Engineer: The target is a YlxP-like protein from Thermincola: MFVGICSVDIHIPWARSLKDKRQELKGIIDKLKNRFNVSVAEVAAQDFWQHAVLGISTVSASADLTRQTLQKAVDYIEENANVEVVDFNIEVL

The starting nanobody, numbered sequentially along its chain, is: QVQLVESGGGLVQTGDSLRLSCAASGRTSGIVEMGWFRQAPGKERELVAAIVWSSGSAYYADFAKGRFTISRDNAKNMLYLRMSSLKPEDTAVYYCAADTRRRTSSGDDYIAYWGQGTQVTVSS

Folding the sequences together gives this model.
């Protein structure tokens, strides 16, 4: 059994309030859960308007598949959300 | 861990200026973003301004735009807030805050740190 953990540092330069950030993050989280077998939440930077950290996790019998699912989730954010991915980190346990 | 210590608060008159400082010490290499927050009695804590630590990119709450300037000194691990044209509505405890990240073998740890606050009082 392999558990994948991913953190994604996101910059939202147009956000002018926590409401703006939360609206953008809700859209991203919902889309990720619909497209991938993942659990997703905002895990840090909750008080800052233009920075967010998403935590993403998944489990499978294959370390390669686990990493691939998380990489696809990050790629989706970069390609389809109105945000900047500043950095991300994937670990398979 | 990171310790944050604010200074520069005090009693001033409407129209005056103040400069707040925040000294960061400890494991400061993980600082990602810092900001100033304020809380008046009976109100919720609110963001005043924030700055991305590496780039110096900054943003401000609407009430602070044009009156307040956030800045930082990476070498000294200092955060500043220059406040001008102060109003009685600016009366609050001002807090320095930092978001930090530490990369580990089991994922990233994200920890927020807060200072003890410095009182700013603006008399009419």
């Amino acid at each position: 059994m392999f558990v994948g953990i991913c953190s994604v540092d996101i910059h939202i330069p147009w956000a002018r309030s926590l409401k703006d950030k939360r609206q953008e993050l809700k859209g991203i989280i919902d889309k990720l859960k619909n497209r991938f077998n993942v659990s997703v939440a905002e895990v840090a930077a909750q008080d800052f308007w233009q920075h967010a950290v998403l935590g993403i996790s998944t489990v499978s019998a294959s370390a390669d598949l686990t990493r691939q699912t998380l990489q696809k989730a990050v790629d989706y954010i970069e390609e389809n959300a109105n945000v900047e991915v500043v950095d991300f980190n994937i670990e398979v346990l | 861990q990171v310790q944050l210590v604010e200074s520069g608060g005090g009693l001033v008159q409407t129209g005056d200026s103040l400069r707040l400082s925040c000294a960061a010490s400890g494991r400061t290499s993980g600082i990602v973003e810092m900001g100033w927050f304020r809380q008046a009695p009976g109100k919720e804590r609110e963001l005043v301004a924030a700055i991305v630590w590496s780039s110096g990119s900054a943003y401000y709450a609407d009430f602070a735009k044009g009156r307040f300037t956030i800045s930082r000194d990476n070498a000294k691990n200092m955060l500043y807030l220059r406040m001008s044209s102060l109003k009685p509505e600016d009366t609050a405890v001002y807090y320095c805050a930092a978001d930090t990240r530490r990369r580990t073998s089991s994922g990233d740890d994200y920890i927020a740190y807060w200072g003890q606050g410095t009182q700013v009082t603006v008399s009419s």

Analyst: All structures and binding effects here are computed estimates, untested by experiment.

Engineer: Do Y59W and D99I together improve or worsen predicted binding?

Analyst: They worsen predicted binding greatly. The binder's Tyr59, in CDR2, hydrogen-bonds to the backbone of target Trp49 and Gln50, while its Asp99, in CDR3, rests against target Ala45 and Phe48. The variant has no reliable pose, so the cause is unclear.

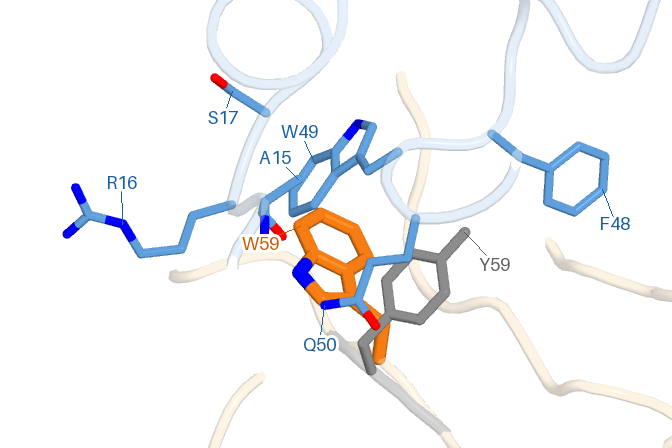
Y59W overlaid on the parent's pose near target Phe48, Trp49 and Gln50, with the old side chain gray, the new orange and target residues blue. In every panel, a dashed line is a polar contact in that particular model; the description keeps to bonds found in a majority of the models.

Engineer: Is weaker binding predicted with S106D and D108K?

Analyst: Yes, it is predicted to be much weaker. In CDR3, position 106 only grazes the target either way, but Asp108 hydrogen-bonds to target Ser7 and Asn89, whereas lysine finds no stable partner. The binder's Arg103 also leaves Asn89. Losing those bonds may explain the drop.

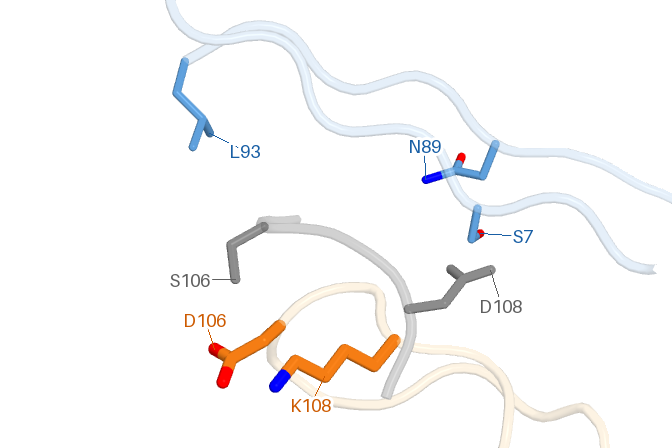
D108K and S106D with target Ser7, Asn89 and Leu93.

Engineer: How's binding affected by Y59F with Y110N?

Analyst: Very negatively, in the prediction. Phenylalanine lacks Tyr59's hydroxyl, and asparagine lacks the ring that CDR3's Tyr110 lays across target Ser7, Asp9, Ala44 and Val53. Either loss could matter, but no dependable pose emerges.

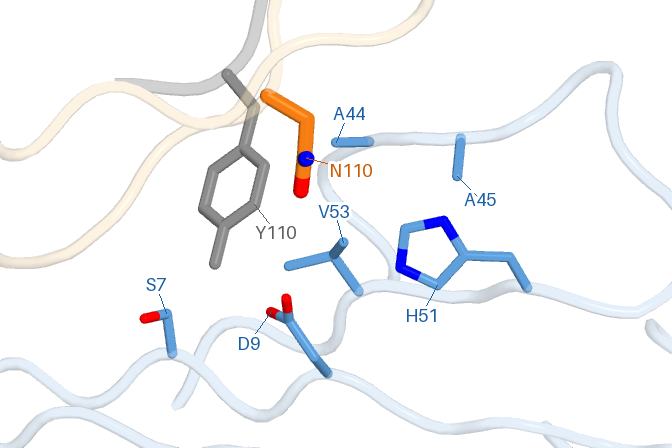
Y110N overlaid on the parent's pose near target Ser7, Asp9, Ala44 and Val53.

Engineer: Is Y59Q with T104L expected to bind worse than the parent sequence?

Analyst: Yes, it is expected to bind far worse. Glutamine removes the ring lying against target Trp49 and Gln50, while CDR3's Thr104 only skims target Glu91. That suggests position 59 matters more, though the new pose is uncertain.

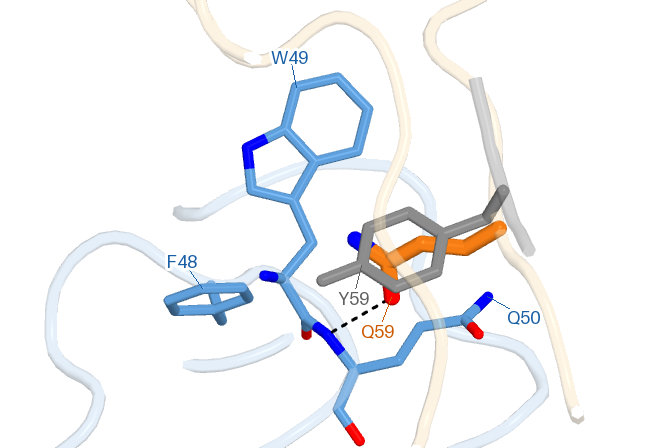
Y59Q with target Phe48, Trp49 and Gln50.

Engineer: Could V52L with D99I boost predicted affinity?

Analyst: Yes, predicted binding improves, and this becomes the parent sequence. In CDR2, Leu52 reaches target His11, where valine had no lasting contact. Ile99 keeps aspartate's contacts with target Ala45 and Phe48, plausibly suiting these nonpolar neighbors better. The binder's Glu33 gains packing against target His51, although its Arg101 loses a salt bridge to Asp9 and its Tyr110 leaves Ser7. The credit belongs to the pair.

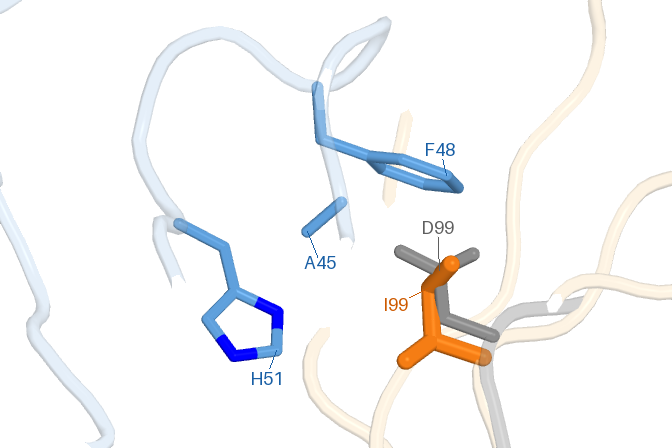
D99I with target Ala45, Phe48 and His51.

Engineer: Do E33A and G107Y help or hurt?

Analyst: They are predicted to hurt badly. Glu33, in CDR1, touches target Phe48 and hydrogen-bonds to His51, a bond alanine's side chain cannot make. Tyrosine adds bulk where CDR3's Gly107 brushes target Asn89 and Glu91. Without a trustworthy pose, both remain suspects.

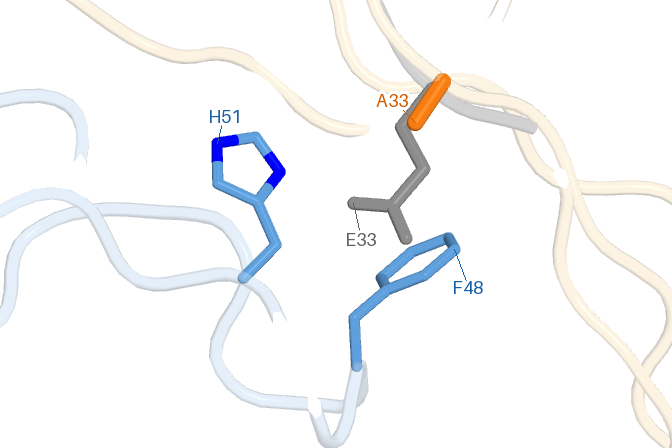
E33A overlaid on the parent's pose near target Phe48 and His51.

Engineer: Is Y59W with S106A expected to bind less well?

Analyst: Yes, weaker binding is predicted. Trp59 touches target His11 and Gln50, but gives up tyrosine's backbone hydrogen bonds and its contact with Trp49. Ala106 stays peripheral. The binder's Arg101 regains target Asp9 and its Asp108 packs against Ser7, apparently without making up the loss.

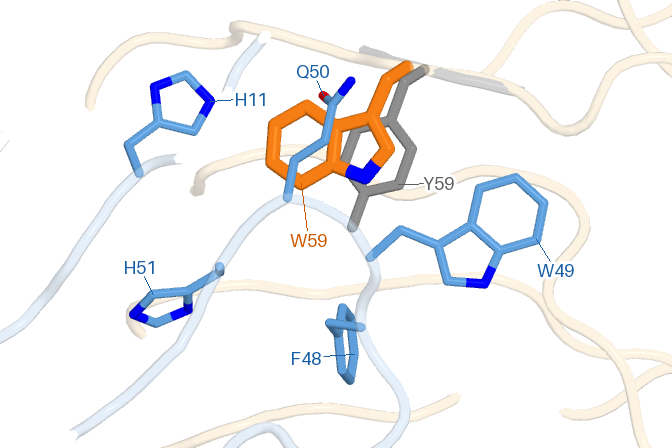
Y59W with target His11, Phe48, Trp49, Gln50 and His51.

Engineer: What do E33A and S106T do to binding?

Analyst: Predicted binding falls sharply, with no settled pose. The binder's Ser106 only grazes target Ile5, Glu91 and Leu93. Both E33A designs remove the side chain that bonds to target His51, which points toward position 33 without isolating it.

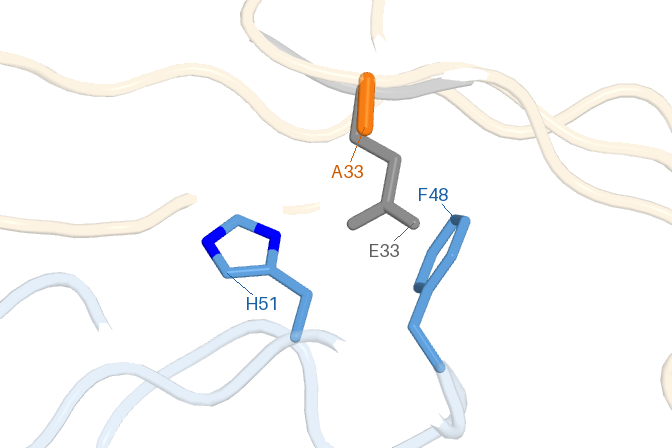
E33A overlaid on the parent's pose beside target Phe48 and His51.

Engineer: Is Y59N with A97G expected to bind worse than the parent sequence?

Analyst: Yes, far worse in the prediction. Asparagine probably cannot cover target Trp49 and Gln50 as tyrosine does, and glycine removes a CDR3 methyl group that lightly touches target Phe48. The pose is too uncertain to confirm either explanation.

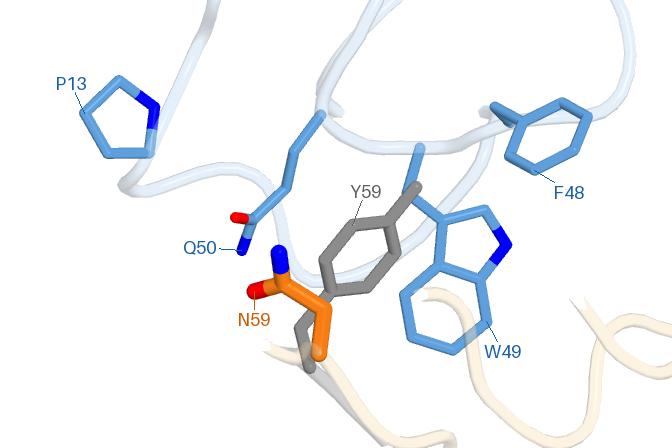
Y59N overlaid on the parent's pose near target Phe48, Trp49 and Gln50.

Engineer: Could Y59W with G107P strengthen predicted binding?

Analyst: No, the pair is predicted to reduce binding greatly. Pro107 gains contact with target Ile5, but Trp59 keeps only Gln50, without tyrosine's hydrogen bonds, and the binder's Leu52 loses target His11. CDR2 seems to fit less well, and proline may also constrain CDR3.

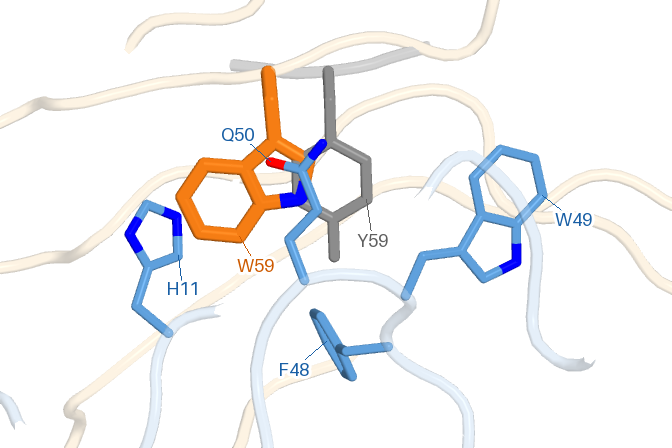
Y59W with target His11, Phe48, Trp49 and Gln50.

Engineer: Do E33W and S105R improve or worsen predicted binding?

Analyst: They worsen it substantially in the model. Tryptophan may crowd the space Glu33 occupies beside target Phe48 and His51. CDR3's Ser105 has only glancing contact with target Glu91 and Leu93, and no reliable pose shows where arginine goes.

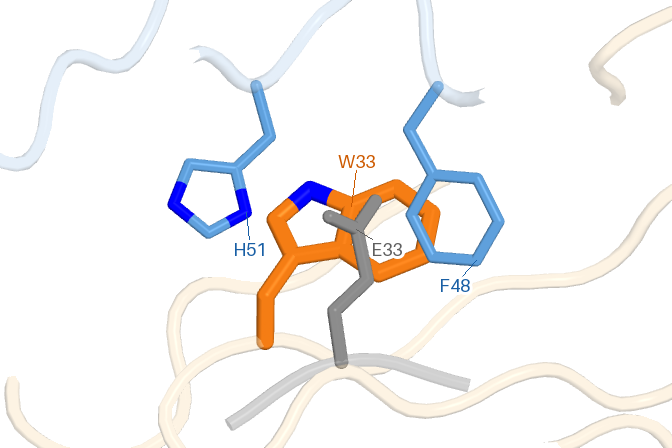
E33W with target Phe48 and His51.

Engineer: Is weaker binding predicted for E33S with Y59W?

Analyst: No, better binding is predicted, and this becomes the parent sequence. Ser33 keeps glutamate's contacts, including the hydrogen bond to target His51. Trp59 gives up the backbone bonds but now spans target Phe48, Trp49, Gln50 and His51. The binder's Val32, Leu52 and Ile99 also close around His51. Every Trp59 design retaining Glu33 fares worse than its parent, so the smaller serine may make room for tryptophan, though those designs carry other mutations too.

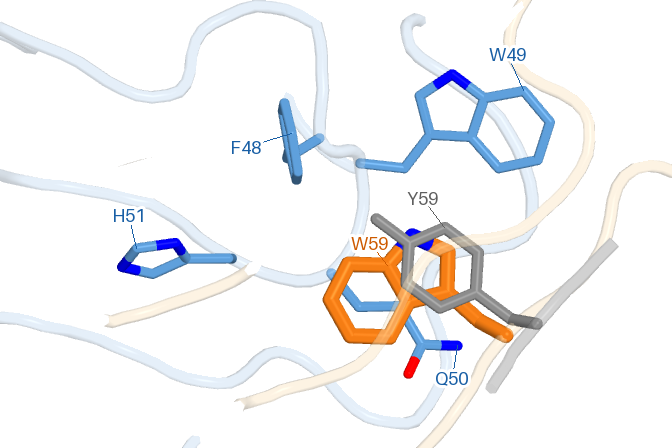
Y59W with target Phe48, Trp49, Gln50 and His51.

Engineer: How's binding affected by V32F with I99L?

Analyst: It is predicted to suffer heavily. Phe32, in CDR1, still touches target His51, but Leu99 keeps only Ala45 and Phe48. The binder's Ser33 loses its packing against Phe48 and His51, and its Trp59 leaves target Trp49. This cluster seems to depend on shape as well as hydrophobicity.

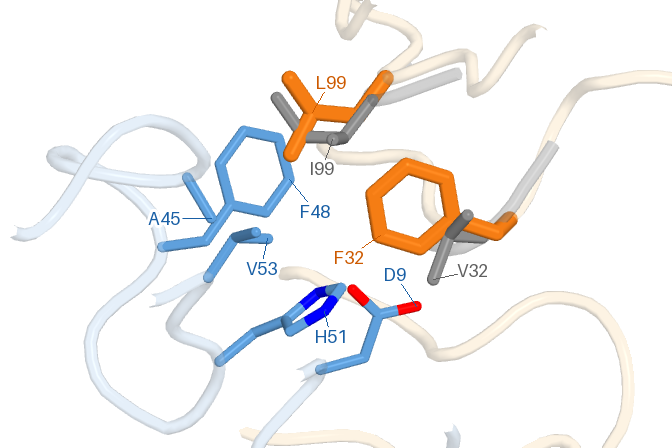
I99L and V32F with target Ala45, Phe48 and His51.

Engineer: Is R103S with D108H expected to bind worse than the parent sequence?

Analyst: Yes, it is expected to be much worse. CDR3's Arg103 forms a salt bridge with target Asp87 and lies against Asn89, while serine holds neither. His108 keeps aspartate's hydrogen bond to target Asn89 but loses Ser7. The drop probably reflects these missing polar links.

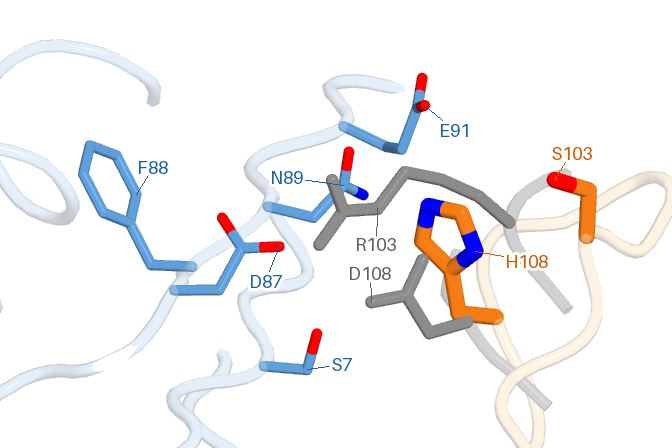
D108H and R103S with target Ser7, Asp87 and Asn89.

Engineer: Could G35N with Y110D raise predicted affinity?

Analyst: No, predicted affinity drops sharply. Asparagine adds bulk where CDR1's Gly35 skims target Phe48. Aspartate removes Tyr110's ring and could repel target Asp9, its hydrogen-bond partner. With no credible pose, these remain inferences.

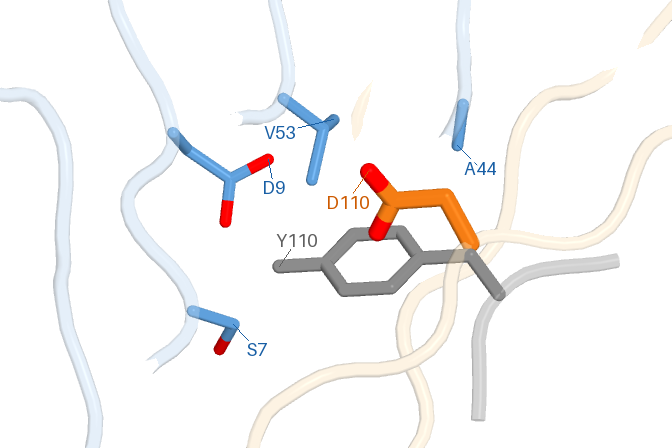
Y110D overlaid on the parent's pose near target Ser7, Asp9, Ala44 and Val53.

Engineer: Do S33G and D108T help or hurt?

Analyst: They hurt predicted binding severely. Glycine has no hydroxyl to offer target His51, and threonine may not reproduce Asp108's bonds to target Ser7 and Asn89. The pose is unresolved, so their effects cannot be separated.

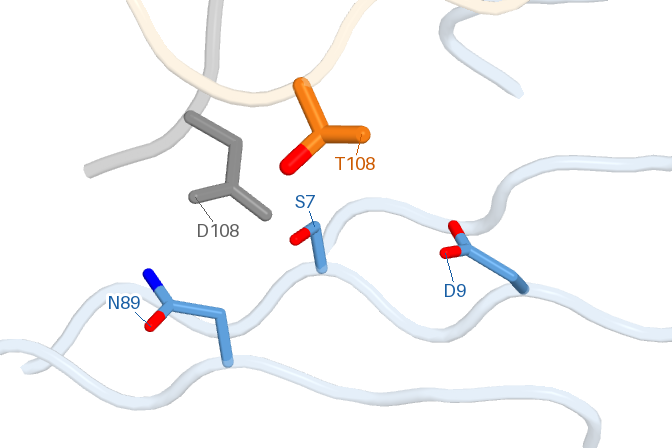
D108T with target Ser7, Asp9 and Asn89.

Engineer: Which design comes out best overall?

Analyst: The one carrying E33S, V52L, Y59W and D99I, which has a confidently modeled interface and is predicted to bind far better than the start: QVQLVESGGGLVQTGDSLRLSCAASGRTSGIVSMGWFRQAPGKERELVAAILWSSGSAWYADFAKGRFTISRDNAKNMLYLRMSSLKPEDTAVYYCAAITRRRTSSGDDYIAYWGQGTQVTVSS

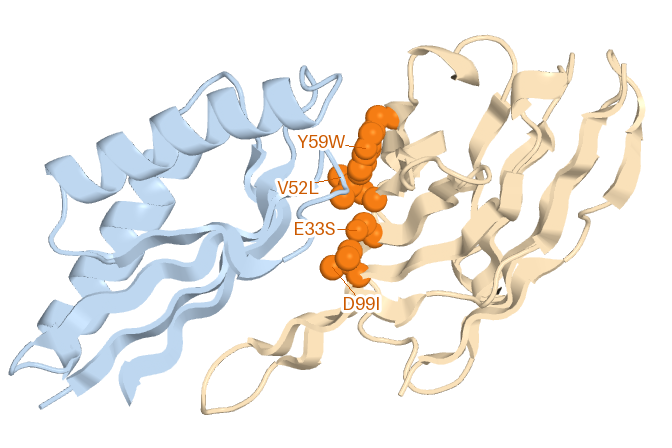
The final complex, with the target pale blue, the binder pale orange and the mutated side chains as orange spheres.

Engineer: What does this target want from a binder?

Analyst: The predictions favor close packing around the target's Phe48, Trp49 and Gln50 loop and the adjoining His51. On the binder, that means a small hydrogen-bonding serine at 33 paired with tryptophan at 59, surrounded by aliphatic Val32, Leu52 and Ile99. Phe37, Leu47, Ala50 and Ala61 also support the loop, though no design varies them.

Along the target's strands, the predictions favor keeping CDR3's polar partners: Arg101 for target Asp9 and Asp87, Arg103 for Asp87, Asp108 for Ser7 and Asn89, and Tyr110 for packing and a hydrogen bond to Asp9.

They disfavor designs with alanine, glycine or tryptophan at 33, small polar side chains at 59, Trp59 alongside Glu33, Phe32 with Leu99, or replacements at 103, 108 and 110. Since all mutations come in pairs, these preferences are firmer for combinations than for single residues.